# Side-chain choices in a minibinder against a ketosteroid isomerase-like protein

The target was a ketosteroid isomerase-like protein from Pseudomonadota: MSKPGQPFAEIASAPASGDDAAATRRGAMDPTHEHLRRVADALIAATNAFAVEQVLGFFAHDAVIDDPSTGHRFDGHAGIRRYVEQYFVGYQTVTRFLSMQRTGPQRARVRVDFTGDFGHEIGNLDITVNAQGLIARLDADLE

The starting design was a helical minibinder of 82 residues: SVRELVLHSIRMFKRSVRRNHPNATKEEITAMYEDFYGNLTGRFTGYIRQQEGLNDEEEQAVKEEIDQVLDDGKDETIEDLL

Predicted complex (target, then binder):
């Protein structure tokens, strides 16, 4: 017997989530994979809205952002605020999700397209979440 | 500091040109640098004025600092991309 009341969200997922829709069709990913994908999507949306306080809400209070292109490490919410304000708000950086690949039990590598006052770059955001599901560490790198 | 932010922007500009315009001529790179210059100066000056509550004189000083770093780096940047 078909299930006419099947949750519509499973098959009506947003088109921008094609990779995630394919993963759903191929079978269950563990809940951490789904969480990492949602965190990546939400982080990108918040930085594109230049919503600094919303961005901070995804990070643990002792989280770290490490971006070698800046020559600095950004510790805690104070450091992360400076990073977002300088390199996303300051450059008017627009970020587009390209793909995500699991790289560890609570870690994923998110490939992104950055466009800002500097021009255009392809980069990677390595996101590690803690047991509470908050970002504990983000490593940014350019290809 | 303003200088550190501008120097980072120049590094990013060079990476973008190398990736997206690997065969650009000197004339093309110069035009891209001038466009980058104008966009960066306007946006960074406005951003810093807003963040620090600068008056007109202080804003002009920030603009001049940004312009100085961009002017000083222009020839080297273009040469590095050739």
């Amino acid at each position: 017997m078909s299930k006419p009341g099947q949750p519509f969200a499973e098959i009506a997922s947003a088109p921008a989530s094609g990779d995630d829709a394919a993963a759903t069709r191929r079978g269950a990913m563990d809940p951490t994979h789904e969480h990492l994908r949602r965190v990546a999507d939400a982080l990108i949306a918040a930085t594109n809205a230049f919503a600094v306080e919303q961005v901070l809400g995804f990070f643990a209070h002792d989280a770290v952002i490490d971006d070698p292109s800046t020559g600095h490490r950004f510790d805690g919410h104070a450091g992360i605020r400076r990073y977002v304000e300088q390199y996303f708000v300051g450059y008017q950086t627009v970020t587009r999700f390209l793909s995500m690949q699991r790289t560890g039990p609570q870690r994923a590598r998110v490939r992104v397209d950055f466009t800002g006052d500097f021009g255009h770059e392809i980069g990677n955001l390595d996101i590690t979440v803690n047991a509470q599901g908050l970002i504990a560490r983000l490593d940014a790198d350019l290809e | 500091s303003v200088r550190e932010l501008v120097l980072h922007s120049i590094r990013m500009f060079k990476r973008s040109v190398r990736r997206n315009h690997p065969n650009a001529t000197k004339e093309e790179i110069t035009a891209m640098y001038e466009d980058f210059y104008g966009n960066l100066t306007g946006r960074f000056t406005g951003y810093i004025r807003q963040q620090e509550g600068l008056n007109d004189e202080e804003e002009q000083a920030v603009k001049e600092e940004i312009d100085q770093v961009l002017d000083d780096g222009k020839d080297e940047t273009i040469e590095d991309l050739l």

The site centred on the target's aromatic residues Tyr87, Tyr91 and Phe118, bordered by loop backbone and the acidic Glu85, Asp117, Glu121 and Glu143. The binder's first helix ran from target Tyr87 towards Glu121, while its second lay against target Glu85, Gly90, Tyr91 and Asp117.

All structures and binding effects described here came from computation, not measurement. Each mutant was made from, and compared with, the best design up to that point, called the incumbent.

## 1. Alanine in place of Arg15

With alanine in place of Arg15, the binder was predicted to underperform the starting design, which stayed the incumbent. On the first helix, the arginine had formed a salt bridge with target Glu121, rested against Leu142 and hydrogen-bonded to the backbone of Glu143. The mutant could not be placed reliably, but a methyl group can supply neither polar interaction, which probably explained the loss.

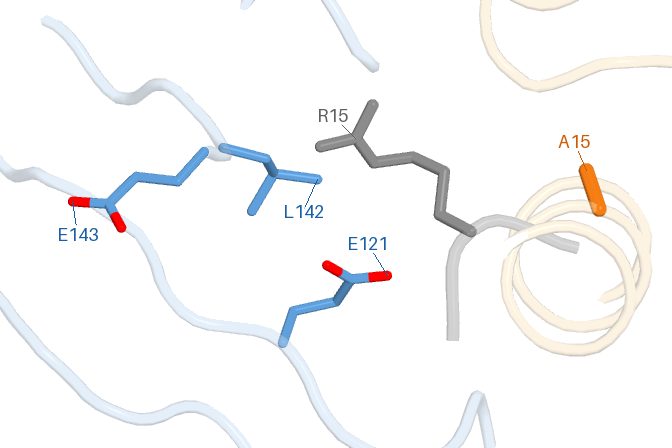
Alanine (orange) in place of Arg15 (gray), laid onto the earlier pose beside target Glu121, Leu142 and Glu143 (blue). Here and below, any dashes link polar atoms that lie close in one sampled model; the text counts only contacts that most of the models share.

## 2. Histidine in place of Asn20

Next to the incumbent, the mutant with histidine in place of Asn20 bound worse in the prediction and was set aside. The asparagine, at the end of the first helix, had hydrogen-bonded to the backbone of target His120. A bulkier ring may have fitted poorly so near the main chain, although the mutant's position was too uncertain to tell.

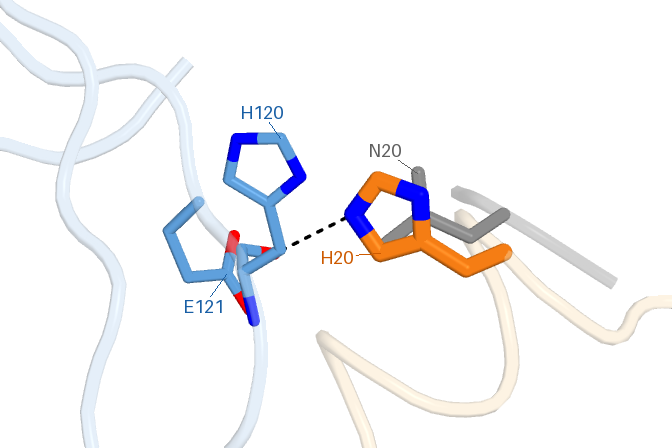
Histidine in place of Asn20, with target His120 and Glu121.

## 3. Methionine in place of Tyr47

Methionine in place of Tyr47 was computed to be affinity-enhancing and was carried forward. On the second helix, tyrosine had touched target Glu85, whereas methionine also reached Gln86, perhaps because a flexible chain followed the target helix better than a rigid ring. Elsewhere, binder Ser16 and Arg43 gained hydrogen bonds to the target backbone at Phe118 and Gly90, respectively, while binder Arg19 lost its salt bridge to target Glu121.

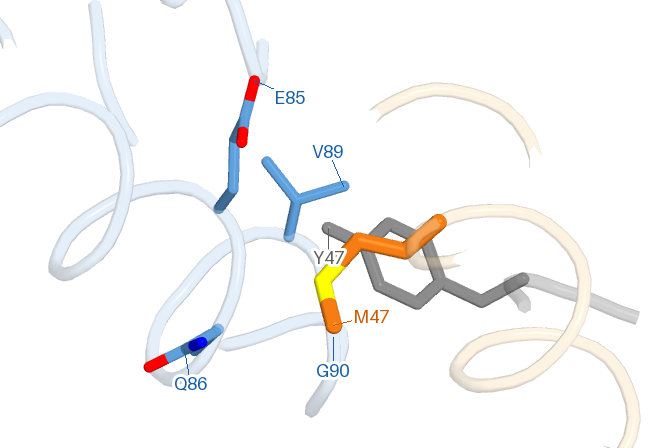
Methionine in place of Tyr47, with target Glu85, Gln86, Val89 and Gly90.

## 4. Proline in place of Arg43

In this binder, proline in place of Arg43 greatly reduced predicted binding and was discarded. The arginine had lain against target Gly90 and Gln92, bonded to the Gly90 backbone and paired with Asp117. No dependable model of the mutant complex emerged. Proline lacks the amide hydrogen that a helix needs, so it may have distorted the second helix as well as removing those interactions.

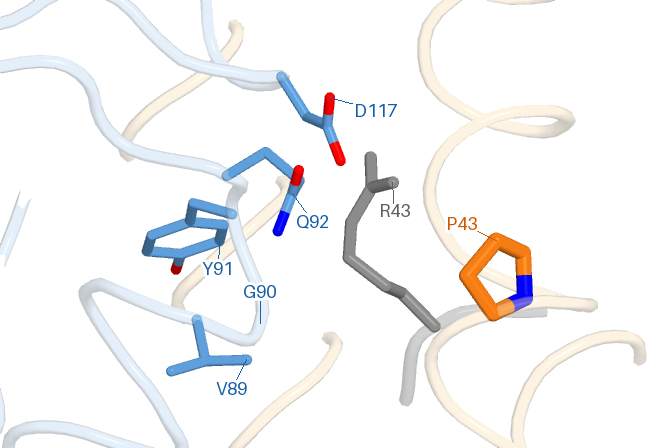
Proline in place of Arg43, laid onto the earlier pose near target Gly90, Gln92 and Asp117.

## 5. Alanine in place of Ser9

Carrying alanine in place of Ser9, the design was expected to be a stronger binder than the incumbent, and replaced it. Both residues sat against target Tyr91 and hydrogen-bonded to it through the backbone of the first helix. The contacts thus left the gain unexplained, though alanine favors helices and its methyl group may have suited an aromatic neighbour better than a hydroxyl did.

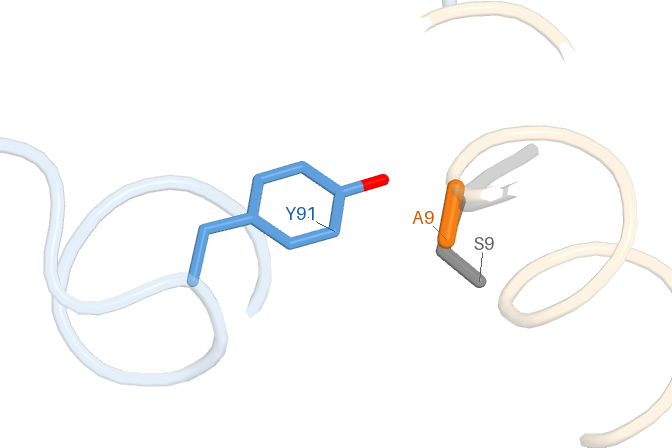
Alanine in place of Ser9, with target Tyr91.

## 6. Threonine in place of Ser16

The mutant with threonine in place of Ser16 was modelled as a worse binder than the incumbent and was dropped. Serine had nestled against target Gly119 and bonded to the His120 backbone. Threonine exchanged that bond for others to target Glu121 and the Phe118 backbone. The new bonds brought no net benefit, possibly because a branched side chain sat awkwardly between the first helix and this loop.

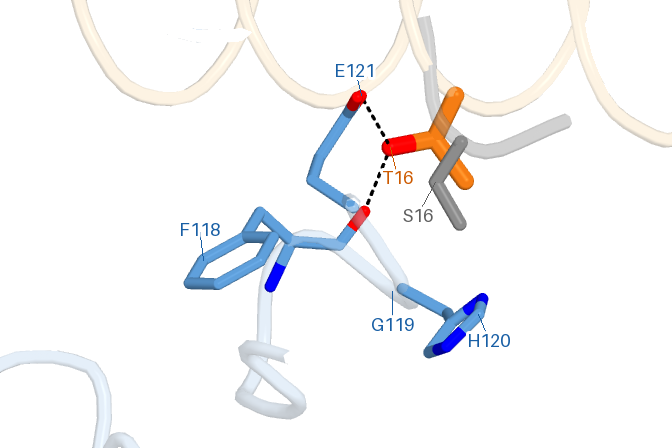
Threonine in place of Ser16, with target Phe118, Gly119, His120 and Glu121.

## 7. Asparagine in place of Arg43

With asparagine in place of Arg43, the binder was predicted to outbind the incumbent by a wide margin, and the mutation was kept. A hydrogen bond replaced the salt bridge to target Asp117, and contact with Gln92 persisted. Position 43 no longer touched target Gly90, while binder Met47 now reached both Val89 and Gly90 of the target. The shorter side chain plausibly satisfied the aspartate while letting the second helix settle closer.

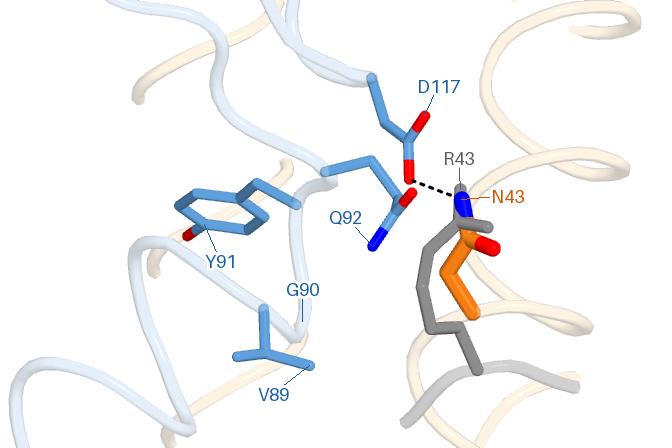
Asparagine in place of Arg43, with target Val89, Gly90, Gln92 and Asp117.

## 8. Phenylalanine in place of Leu40

Next to the incumbent, the mutant with phenylalanine in place of Leu40 was computed to bind better, and it took over. Either side chain reached from the second helix to target Tyr91. The new contacts arose elsewhere: binder Leu5 made a backbone hydrogen bond to target Tyr91, binder Arg19 touched target Glu121, and binder Phe44 met target Gln86. The larger ring may have adjusted how this particular binder was seated.

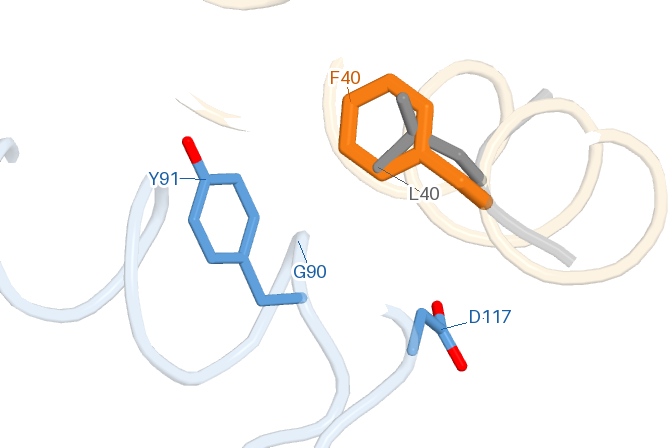
Phenylalanine in place of Leu40, with target Gly90, Tyr91 and Asp117.

## 9. Lysine in place of Asp67

Lysine in place of Asp67 was predicted to be affinity-preserving, and the incumbent stood. Neither residue made lasting contact with the target from this position on the third helix, which was probably why reversing the charge mattered so little.

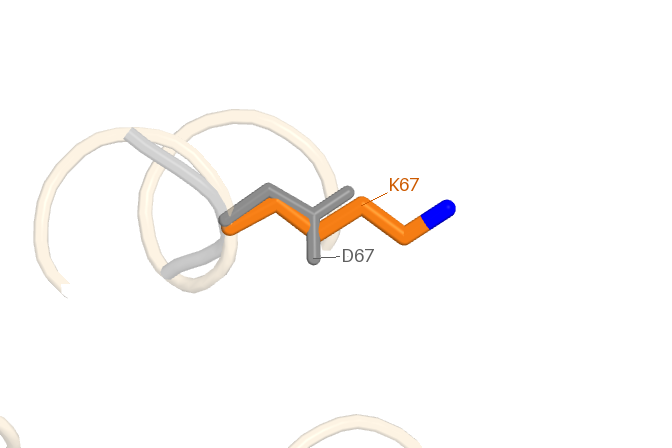
Lysine in place of Asp67, with no target residue near enough to draw.

## 10. Mutations at positions 39, 40, 44 and 73

Together, lysine in place of Asn39, asparagine in place of Phe40, leucine in place of Phe44 and alanine in place of Gly73 left modelled binding about the same and were not adopted. Lysine kept the contact with target Asp117, but Asn40 only grazed that residue and target Tyr91. Leu44 held target Gly90 and Tyr91 while losing Gln86, and binder position 73 stayed out of the interface. Binder Leu5 gained packing against target Tyr91, so gains and losses may have cancelled.

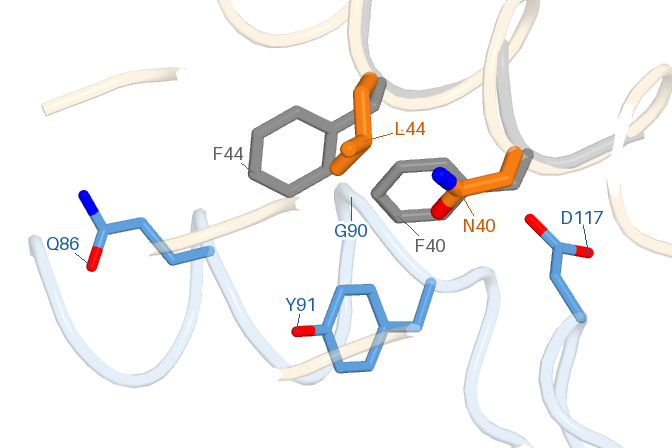
Leucine in place of Phe44 and asparagine in place of Phe40, with target Gln86, Gly90, Tyr91 and Asp117.

## 11. Tyrosine in place of Asn43

Carrying tyrosine in place of Asn43, the design was expected to be a weaker binder than the incumbent, so asparagine stayed. Tyrosine still touched target Gln92 but lost the hydrogen bond to Asp117. Taken with arginine and proline, this suggested that the position suited a compact polar group able to bond to the aspartate.

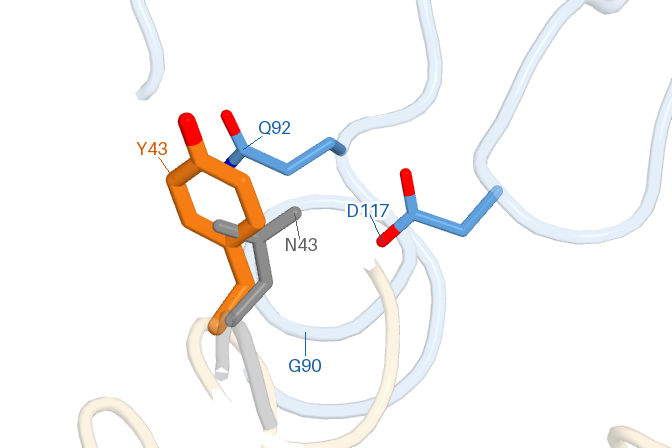
Tyrosine in place of Asn43, with target Gly90, Gln92 and Asp117.

## 12. Mutations at positions 15, 40, 44 and 51

The mutant with histidine in place of Arg15, leucine in place of both Phe40 and Phe44, and threonine in place of Gln51 was modelled as a better binder, and all four mutations were carried forward. Histidine traded the salt bridge with target Glu121 for a hydrogen bond and packing, keeping the bond to the Glu143 backbone but releasing Leu142. Binder Arg19 also lost its salt bridge to that same Glu121.

On the second helix, Leu40 touched target Asp117 as well as Tyr91, while Leu44 retained target Gly90 and Tyr91 but not Gln86. Thr51 lay against target Glu85 without glutamine's hydrogen bond. No single mutation could take the credit. Since phenylalanine had earlier outperformed leucine at position 40, either its advantage depended on its neighbours or the other mutations outweighed its loss.

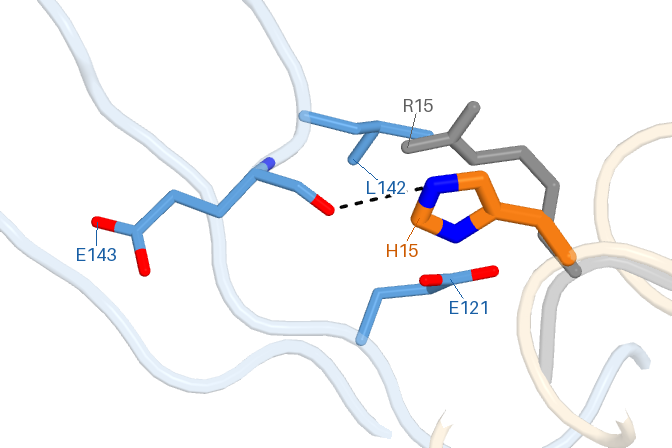
Histidine in place of Arg15, with target Glu121, Leu142 and Glu143.

## 13. Valine in place of Phe13

With valine in place of Phe13, the binder was predicted to track the incumbent closely, and phenylalanine was retained. The ring on the first helix had only brushed target Phe118, whereas valine rested against it. However, binder Ser16 lost contact with target Gly119, as did binder Leu44 with target Tyr91, perhaps offsetting any benefit.

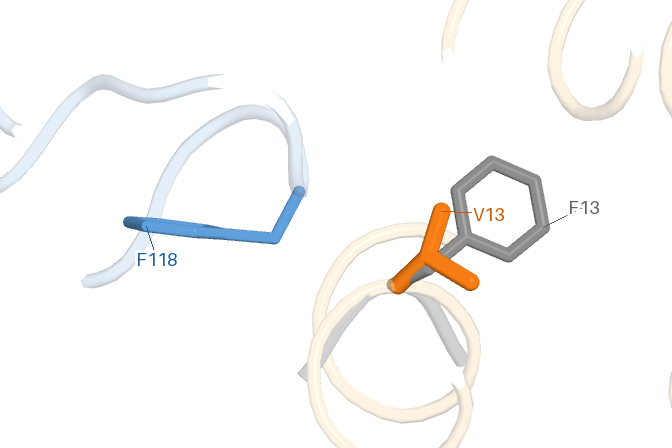
Valine in place of Phe13, with target Phe118.

## 14. Valine in place of Leu40

Next to the incumbent, the mutant with valine in place of Leu40 was computed to bind about equally well and was not kept. The shorter side chain still met target Asp117 but no longer reached Tyr91, and binder Phe36 lost touch with that aspartate. Other binder residues around the tyrosine may have made this contact dispensable.

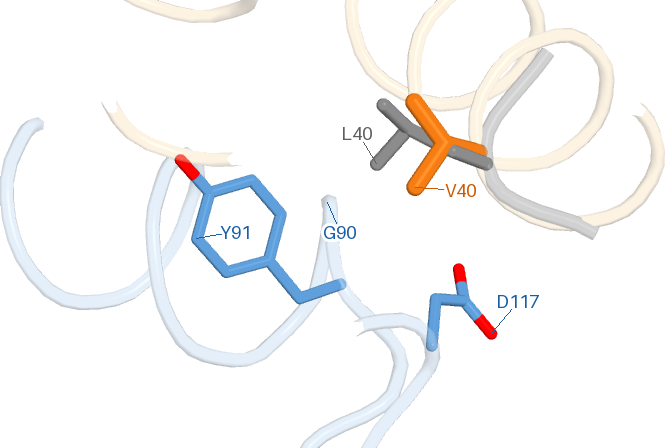
Valine in place of Leu40, with target Gly90, Tyr91 and Asp117.

## 15. Mutations at positions 15, 17, 39 and 68

Arginine in place of His15, isoleucine in place of Val17, lysine in place of Asn39 and serine in place of Gln68 were jointly predicted to preserve affinity, leaving the incumbent unchanged. Arginine restored the salt bridge to target Glu121 and the contact with Leu142, and like histidine it bonded to the Glu143 backbone. Lys39 stayed against target Asp117, which binder Leu40 released, while positions 17 and 68 had no persistent target partner. Both arginine and histidine therefore seemed workable at position 15, although they were never compared in isolation.

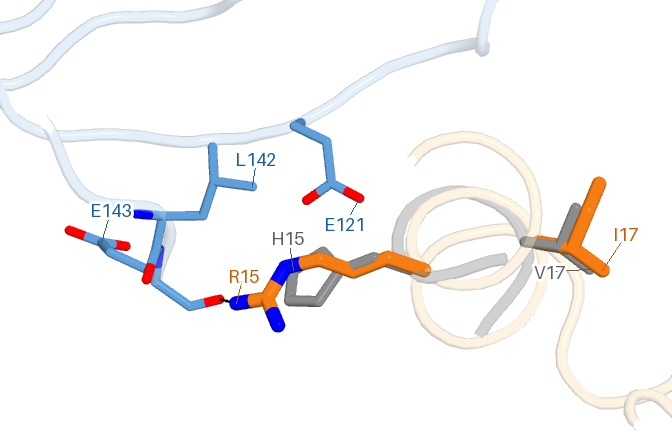
Arginine in place of His15 and isoleucine in place of Val17, with target Glu121, Leu142 and Glu143.

## 16. Mutations at positions 11, 12, 39 and 41

In this binder, combining glutamate in place of Arg11, arginine in place of Met12, lysine in place of Asn39 and valine in place of Thr41 did not appreciably alter predicted binding, and none was retained. Position 11 lost its hydrogen bond to the backbone of target Ser69. Arg12 preserved methionine's packing against target Phe118 and Leu142 and added a salt bridge to Glu121. Position 39 still touched target Asp117, and position 41 remained outside the interface. Binder Ser16 and Asn20 lost hydrogen bonds to target Glu121 and His120, respectively, so the new charge pair may merely have balanced the losses.

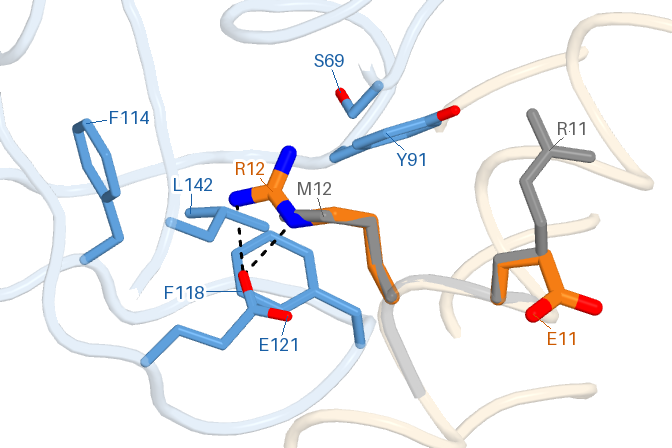
Arginine in place of Met12 and glutamate in place of Arg11, with target Ser69, Phe118, Glu121 and Leu142.

## 17. Valine in place of Met12

Carrying valine in place of Met12, the design was expected to bind much like the incumbent, which was retained. Valine kept the contacts with target Phe118 and Leu142 and also touched Glu121. Meanwhile, binder Ser16 lost contact with target Gly119, and binder Asn20 lost a hydrogen bond to target His120. Methionine, valine and the stem of arginine all offer nonpolar surface, which may have been the main requirement here.

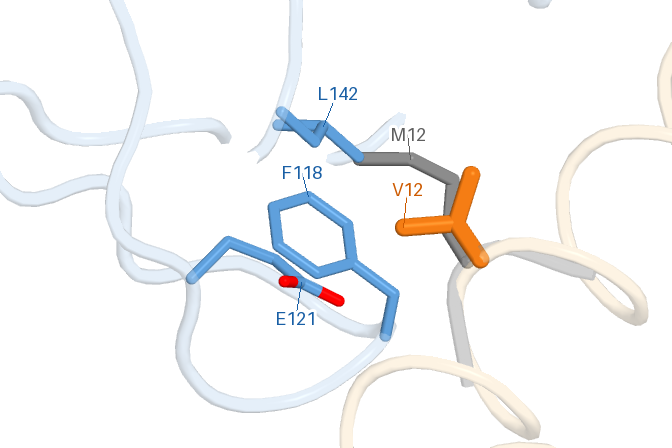
Valine in place of Met12, with target Phe118, Glu121 and Leu142.

## The final design and the target's preferences

The best design overall was mutant 12: SVRELVLHAIRMFKHSVRRNHPNATKEEITAMYEDFYGNLTGNLTGMIRQTEGLNDEEEQAVKEEIDQVLDDGKDETIEDLL

It was predicted to bind far better than the starting design, from which it differed by Ala9, His15, Asn43, Leu44, Met47 and Thr51.

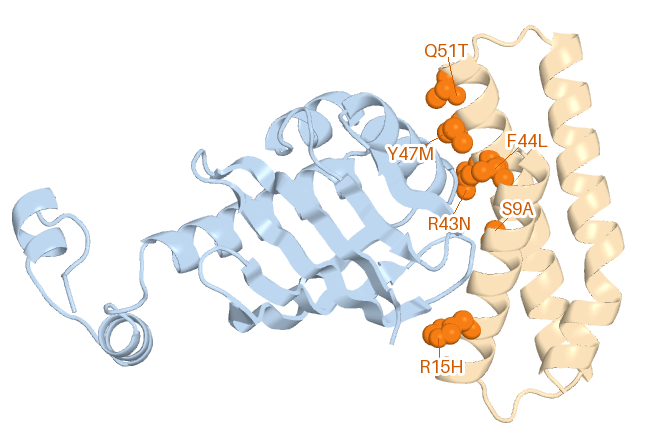
The final complex, with the target pale blue, the binder pale orange and the side chains that differ from the start as orange spheres.

On the binder's first helix, the predictions favored a small nonpolar residue at position 9, which joined Leu5 and His8 around target Tyr91. Position 12 accepted varied side chains that covered target Phe118 and Leu142. Polar residues were favored further along: histidine or arginine at 15 for target Glu121 and the Glu143 backbone, and the compact Ser16 and Asn20 for the backbone of target His120.

On the second helix, the predictions most strongly favored asparagine at 43, hydrogen-bonded to target Asp117. They also favored flexible methionine at 47 against the target helix spanning Glu85 to Gly90. Leucine or phenylalanine served at 44, while the choice at 40 appeared to depend on context. The substitutions to avoid were alanine at 15, threonine at 16, histidine at 20, and tyrosine or especially proline at 43. Despite the site's acidic border, the predictions favored well-fitted hydrogen bonds and close packing over added positive charge.